# Minibinder design against a HutD/Ves family protein

The starting design is a 77-residue minibinder that lays two strands against a HutD/Ves family protein from Gammaproteobacteria, with a loop and a helix making further contacts. All structures and outcomes here come from computation, and none has been measured in an experiment.

Target sequence: MIELIRADQYTKMLWKNGAGFTLEIARSQGEADFDWRISMADVTTSGPFSLFPNKQRIISVLDGQGIVLHVDELPAKTLNQGDIFAFHGESQVQSELVNGAIRDLNLISVHDKFHRTLILSGFCFLKIAKI

Starting design: QKKEKYSKKRMIIIPLGPDENGKFKYIVIQLEERKKGEKGEEEDEIVVVEEDDEEVKRLLKEAEKAVKKDEKKRKKQ

Modelled complex:
């Protein structure tokens, strides 16, 4: 199945803490909880990530000058524009903006249910991260 | 080979419009639901693009076709 989703189809979702909003691009059909969800967010303030138990997450920085993630007890990970990073939805993540706001892409999906391929085409990146 | 491990396949194309040079940007996400009872291999590899992977090139061509077709539709109203 091929679906093409443009900005006029996104759903804007305000964060509970008032610090930003999420543009939900699409989610799986369902009532209580999603099997997968794709979104973009403008991150304007450093802070913690929401928890998604039993999910896997992929984040990519689409625009901006970087964000540092502190994932559980792991060493800090800096994500620059074009970087892609995978982590567990239940991980405790604190984030710090490197310089100004970023826009990120989020793919959140049920743990171990999907093979996931993410392609960023037409972006001008100096380096390509493999995971 | 990989198709036989997955029971359901979905491609989601997210066009982001042209950059400052008029080049179009796309996000392509493919989700393939795993079949239980397969070999039990894991693990996903998350593939970052702009490589010469043949399957990635095919997915991008399909995405570009879909975007062009949709743009024609929107222009005609």
């Amino acid at each position: 199945m091929i679906e093409l989703i443009r900005a006029d189809q996104y759903t804007k979702m305000l964060w509970k803490n008032g610090a930003g909003f999420t543009l939900e691009i699409a989610r799986s059909q369902g009532e209580a909880d999603f099997d997968w969800r794709i979104s973009m967010a403008d991150v304007t303030t450093s802070g913690p990530f929401s928890l998604f138990p039993n999910k896997q997450r992929i984040i990519s920085v689409l625009d901006g000058q970087g964000i540092v993630l502190h994932v559980d007890e792991l060493p800090a990970k800096t994500l620059n524009q074009g970087d892609i990073f995978a982590f567990h939805g239940e991980s405790q993540v604190q984030s710090e903006l490197v310089n100004g706001a970023i826009r990120d892409l989020n793919l959140i999906s049920v743990h171990d249910k999907f093979h996931r391929t993410l392609i960023l085409s037409g972006f001008c990146f100096l380096k390509i991260a493999k995971i | 080979q990989k198709k036989e491990k997955y029971s359901k396949k979905r491609m989601i194309i997210i066009p982001l419009g042209p950059d400052e040079n008029g080049k179009f940007k796309y996000i392509v996400i493919q989700l393939e639901e795993r079949k239980k009872g397969e070999k039990g291999e894991e693990e996903d590899e998350i593939v970052v693009v702009e490589e010469d992977d043949e399957e990635v090139k095919r997915l991008l061509k399909e995405a570009e076709k879909a975007v062009k077709k949709d743009e024609k539709k929107r222009k005609k109203q």

The binder's first strand pairs through its backbone with target Met1, Glu3 and Ile5, and its second with the target stretch from Lys113 to Ser121. Nonpolar side chains from both strands meet target residues such as Trp36, Ile38 and Leu118, while the helix rests on target Leu4, Arg6 and Ile119. Each candidate carries mutations in the binder and is compared with the incumbent, the best design so far.

1. V28L/I29H/V49I. Binder Val28 and Val49 touch target Ile119, and Ile29 sits against target Ile38 and Leu118. The candidate ranks about level with the starting design, which stays. His29 keeps target Ile38 and trades Leu118 for Leu107 and Arg116, Leu28 preserves the old contacts, and Ile49 shifts to pair with target Ile128. Gains and losses may cancel.

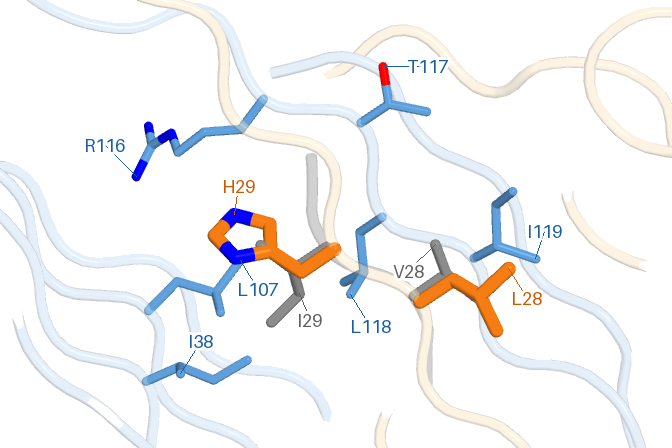
I29H and V28L near target Ile38, Leu107, Leu118 and Ile119, with old side chains gray, new ones orange and target residues blue. Only one of the repeated predictions is pictured each time, with dashes for its possible hydrogen bonds; some don't hold up in repeat predictions, and the text doesn't count them.

2. Y26M/Q30E/E32L. These second-strand residues form backbone hydrogen bonds with target Ser121, Thr117 and His115 respectively, and Tyr26 also leans on Ser121. The set is predicted to strengthen binding and becomes the incumbent. The pairing survives, Met26 still covers target Ser121, and Leu32 adds side-chain contact with target His115. That extra packing may help, though no mutation can be credited alone.

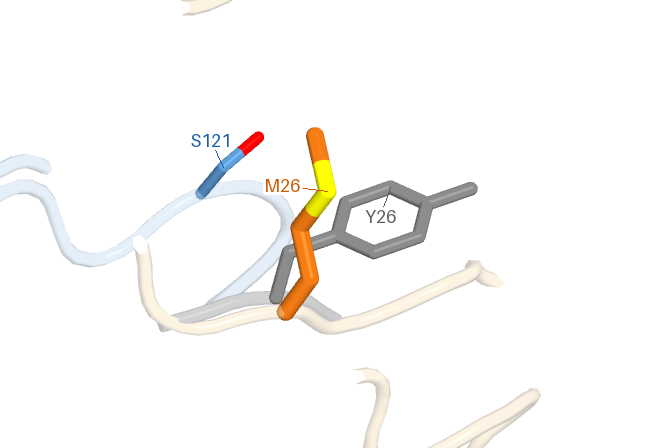
Y26M beside target Ser121.

3. L31T/E33D/A66H. Binder Leu31 nestles among target Trp36, Leu107 and Arg116, Glu33 meets target Lys113 and Phe114, and Ala66 grazes target Ile2 and Leu4. This candidate ranks lower. Thr31 touches target Phe114 and Arg116 but no longer Trp36 or Leu107, Asp33 loses Lys113, and His66 reaches Ile2. Threonine is probably too short and polar for leucine's site.

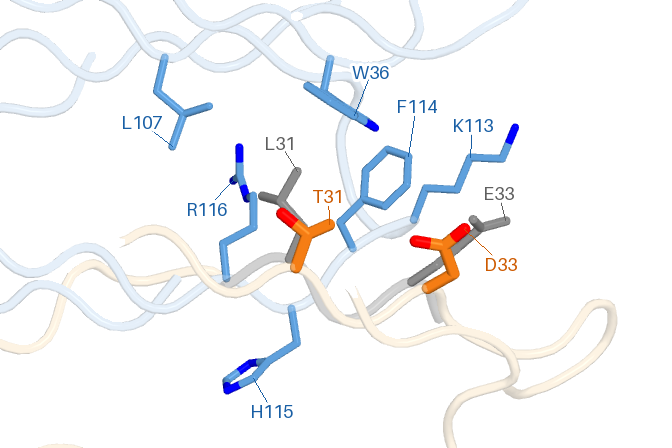
L31T and E33D with target Trp36, Leu107, Lys113, Phe114 and Arg116.

4. I13A/D44E/I46E. Binder Ile13 contacts target Ile2 and Leu4, Asp44 forms a salt bridge with target Arg116, and Ile46 covers a patch including target Ile84, Phe85 and Ile131. Predicted binding is essentially unchanged, so the incumbent stays. Ala13 loses target Leu4 but keeps its backbone bonds, and both glutamates largely let go of the target. The lost contacts appear dispensable here.

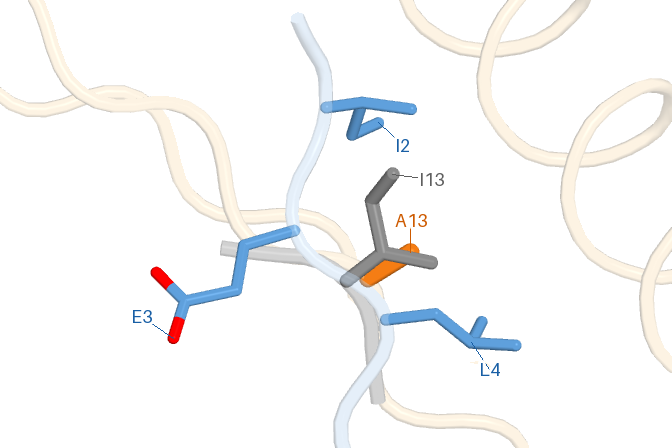
I13A against target Ile2, Glu3 and Leu4.

5. L31Y/L32G/E55D. Binder Leu31 occupies the site by target Trp36, Leu32 lies on target His115, and Glu55 forms a salt bridge with target Lys130. The ranking hardly moves, and the mutations are not kept. Tyr31 retains target Trp36 and reaches Ile38 and Phe114, Gly32 keeps only its backbone bond, and Asp55 preserves the bridge. The aromatic ring seems to fit and may offset the missing side chain next door.

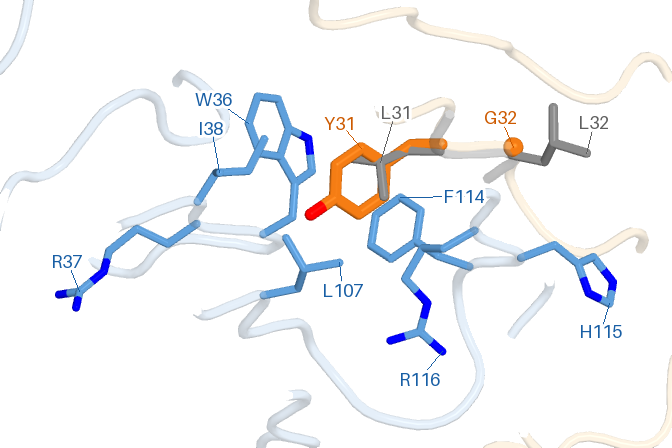
L31Y and L32G near target Trp36, Ile38, Phe114 and His115.

6. L32A/E50L/E71K. Binder Leu32 rests on target His115, while Glu50 and Glu71 only brush target Ile128 and Arg6 respectively. Together the mutations are predicted to weaken binding. Ala32 keeps just the backbone bond, Leu50 finds target Leu126, and Lys71 has no lasting contact. Lost packing at position 32 is an incomplete explanation, since glycine was tolerated there alongside other changes.

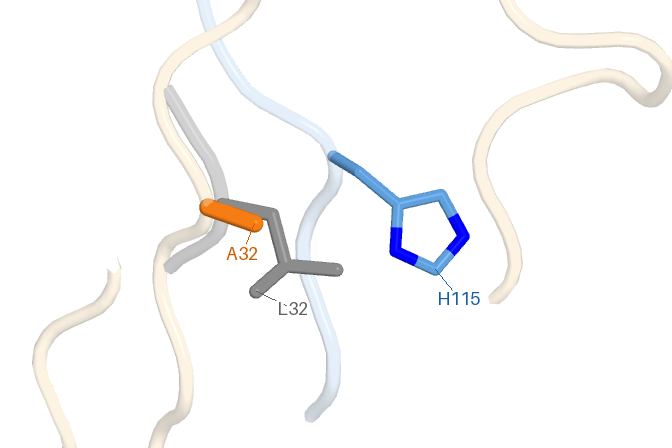
L32A beside target His115.

7. I29L/E30S/L32S. Binder Ile29 contacts target Ile38 and Leu118, and Glu30 and Leu32 pair with target Thr117 and His115. The result ranks below the incumbent. Leu29 adds target Leu107, but binder Leu31 loses that same contact, and Ser32 no longer packs against target His115. Although the backbone bonds remain, replacing a β-branched residue and introducing small serines may make the strand less stable.

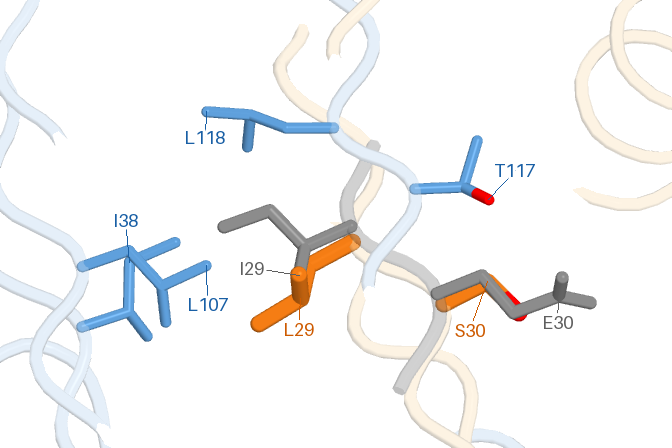
I29L and E30S with target Ile38, Leu107, Thr117 and Leu118.

8. I29R/E51W/R74E. Binder Ile29 faces target Ile38 and Leu118, and Glu51 touches target Leu126. Binder Arg74 lies against the like-charged target Arg6 and forms a salt bridge with Asp8. The candidate ranks far lower. No reliable bound arrangement emerges, so new contacts cannot be read. Plausible causes are a buried charge at position 29 and repulsion between binder Glu74 and target Asp8.

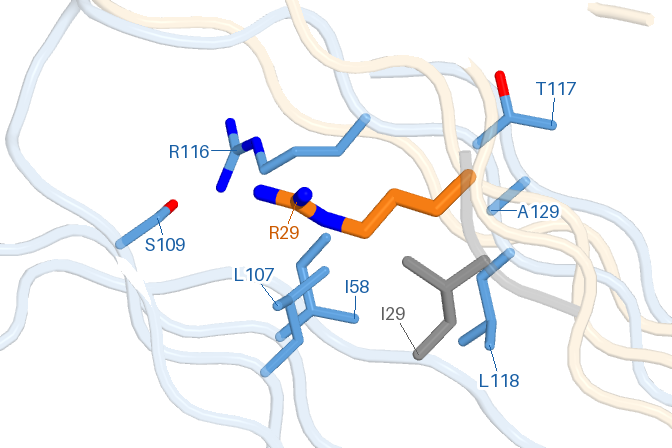
I29R overlaid on the incumbent's pose, near target Ile58, Leu107, Arg116 and Leu118.

9. I13Y/P15R/E33I. Binder Ile13 lies on target Ile2 and Leu4, Pro15 on target Leu4 and Arg6, and Glu33 on target Lys113 and Phe114. Predicted binding weakens sharply. The complex cannot be modelled with confidence, leaving the cause uncertain. Tyrosine may crowd the strand pairing, and binder Arg15 would bring a positive charge close to target Arg6.

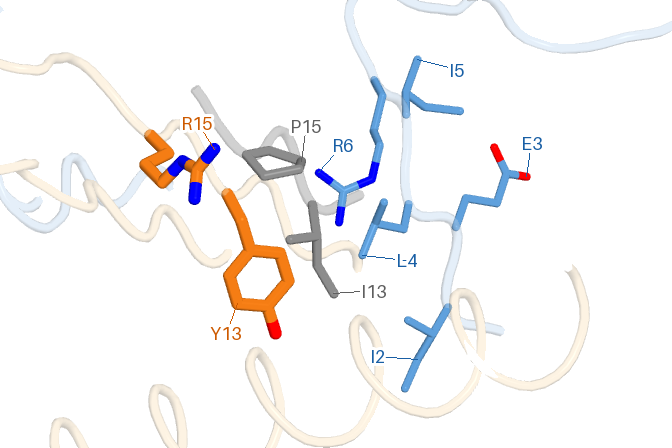
I13Y and P15R overlaid on the incumbent's pose, along target Ile2 to Arg6.

10. K9R/G40P/I46E. Binder Lys9 pairs with target Met1, Gly40 hydrogen-bonds through its backbone to target Asp112, and Ile46 covers the patch around target Ile84. This candidate ranks higher and takes over as incumbent. Arg9 keeps the pairing, Pro40 rests on target Asp112, and Glu46 mostly leaves its patch. Binder Arg34 gains a hydrogen bond to the backbone of target Asp112, and Val48 pairs with target Ile128. The loop may settle better, but I46E also appeared in a level result, and no mutation is isolated.

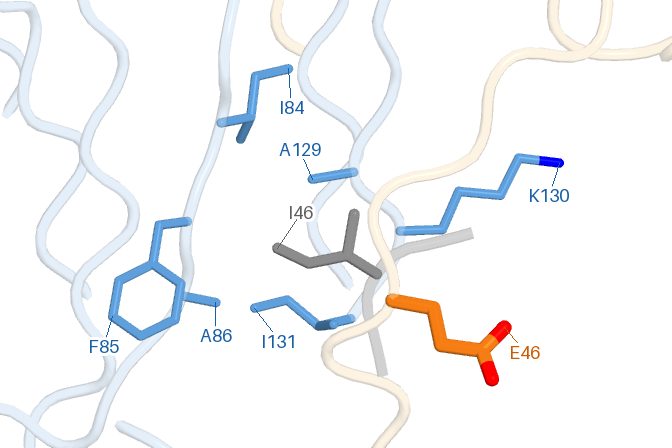
I46E near target Ile84, Phe85, Ala129, Lys130 and Ile131.

11. L16M/K25I/D53Y. Binder Leu16 touches target Phe123, Lys25 lies over target Gly122 and Phe123, and Asp53 forms a salt bridge with target Lys130. Binding is predicted to weaken. Met16 adds target Met40 and Ile25 keeps the lysine's contacts, but Tyr53 finds no stable partner. Losing the salt bridge, along with binder Val48's pairing, probably outweighs the added packing.

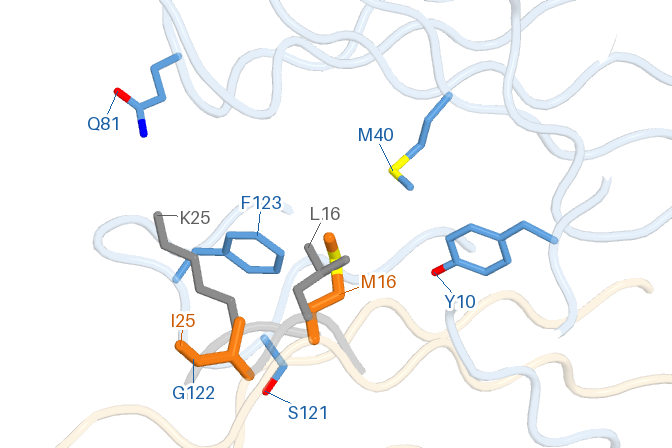
K25I and L16M with target Met40, Gly122 and Phe123.

12. M11V/M26F/V47E. Binder Met11 pairs with target Met1 and Glu3 and touches Ile2, Met26 sits on target Ser121, and Val47 skims target Ile84 and Ile128. The candidate falls below the incumbent. Val11 and Phe26 reproduce the old contacts and Glu47 stays peripheral, so the contacts do not account for the drop.

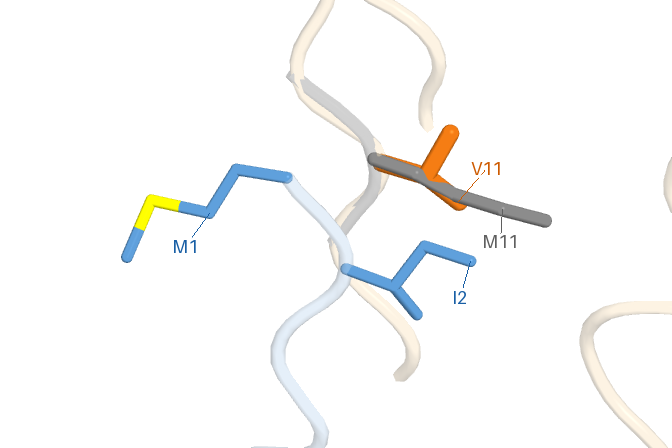
M11V beside target Met1 and Ile2.

13. V28Y/P40N/R74W. Binder Val28 rests on target Ile119, Pro40 on target Asp112, and Arg74 forms its salt bridge with target Asp8. A large loss of binding is predicted. Tyr28 extends to target Ser121, which binder Met26 no longer packs against. Asn40 and Trp74 make only glancing contact, the salt bridge disappears, and binder Arg34 and Val48 lose their recently gained bonds. The damage probably comes from several sites.

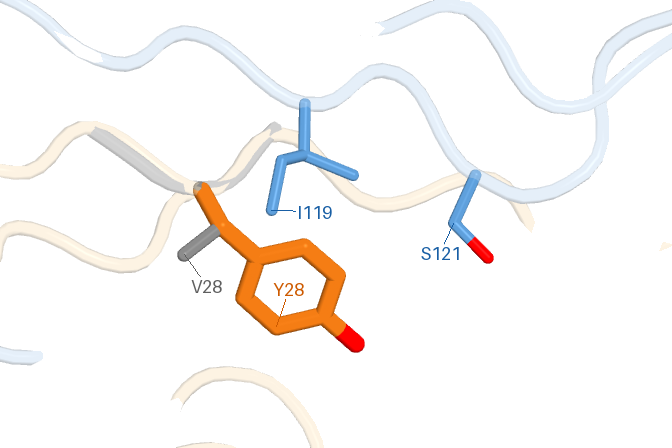
V28Y against target Ile119 and Ser121.

14. M26S/L32W/E51F. Binder Met26 covers target Ser121, Leu32 now meets target His115 only through its backbone, and Glu51 lightly touches target Leu126. These mutations lower the ranking. Ser26 keeps its backbone bond but loses the packing, Trp32 adds nothing, and Phe51 reaches target Ile128. Binder Val28 also stops packing against target Ile119, so thinner coverage along this strand may be responsible.

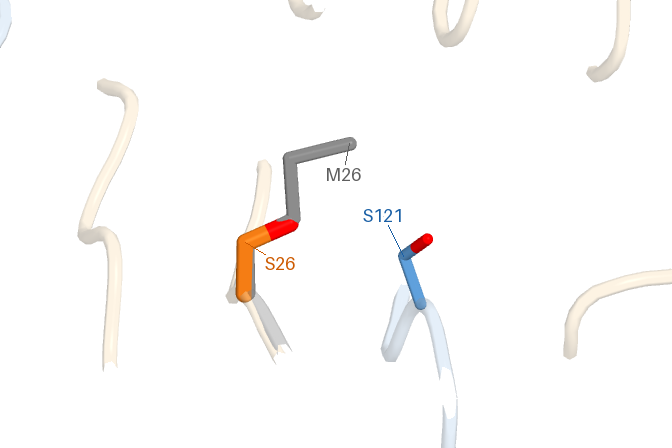
M26S beside target Ser121.

15. K25H/V28Y/L31Y. Binder Lys25 lies over target Gly122 and Phe123, Val28 on target Ile119, and Leu31 by target Trp36 and Leu107. The combination is predicted to weaken binding. His25 gains a hydrogen bond to the backbone of target Gly122, and Tyr31 fits as before. As in the other Tyr28 candidate, binder Met26 loses its packing and Val48 its pairing. With L31Y tolerated earlier, crowding by Tyr28 is the likelier cause.

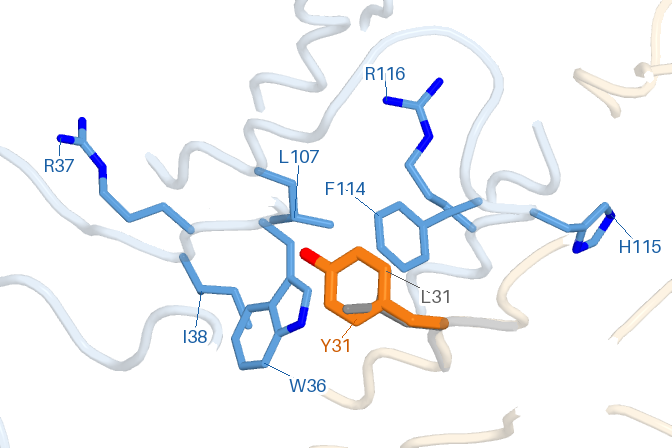
L31Y among target Trp36, Ile38, Leu107, Phe114 and Arg116.

16. I13E/L31E/L32M. Binder Ile13 contacts target Leu4, Leu31 sits among target Trp36, Leu107 and Arg116, and Leu32 pairs with target His115. This candidate ranks far below the incumbent. Backbone pairing persists, but Glu13 lies on target Leu4, and Glu31 lies against Trp36 and Phe114 without forming a salt bridge to Arg116. Stripping water from two charges on nonpolar surfaces is the probable cost.

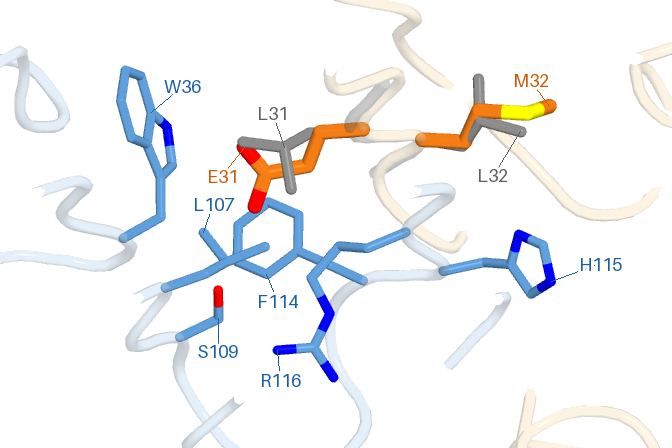
L31E and L32M near target Trp36, Leu107, Phe114, His115 and Arg116.

The best design overall is candidate 10, which carries K9R/Y26M/Q30E/E32L/G40P/I46E. It ranks far above the starting design, and its interface is predicted with confidence.

Final design: QKKEKYSKRRMIIIPLGPDENGKFKMIVIELLERKKGEKPEEEDEEVVVEEDDEEVKRLLKEAEKAVKKDEKKRKKQ

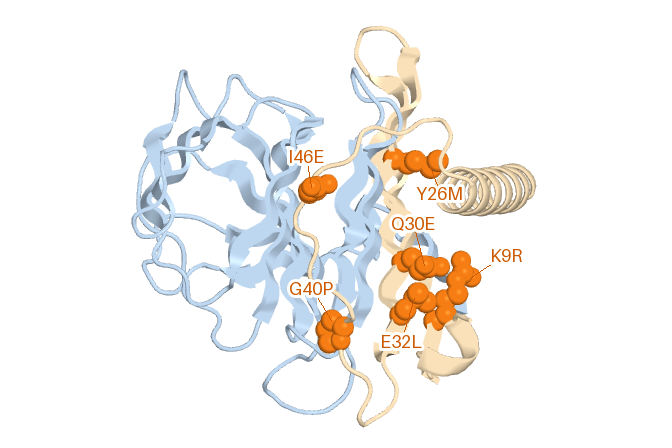
The final complex, with the target pale blue, the binder pale orange and side chains that differ from the start as orange spheres.

## What the target wants from a binder

The predictions favor two strands paired with the target's backbone, one along Met1 to Ile5 and one along Lys113 to Ser121. Binder Ile12, Ile27, Ile29 and Leu31 supply nonpolar packing against target Trp36, Ile38, Leu62, Leu105, Leu107, Leu118 and Leu120. Position 31 appears to need a sizeable hydrophobic side chain, preferably leucine, though tyrosine can fit. Position 29 favors isoleucine, with histidine tolerated in one combination. Position 13 suits isoleucine or alanine, position 26 methionine, and position 28 a modest aliphatic residue such as valine or leucine.

Around this core, the favored design has Pro15 on target Leu4 and Arg6, Pro40 and Arg34 at target Asp112, and Val48 paired with target Ile128. Salt bridges run from binder Asp53 to target Lys130 and from binder Arg74 to target Asp8. Hydrophobic packing at position 46 seems unnecessary.

The predictions disfavor charges at binder positions 13, 15, 29 and 31, tyrosine at 13 or 28, and loss of those salt bridges. Because mutations always came in groups, each single-position preference remains an inference.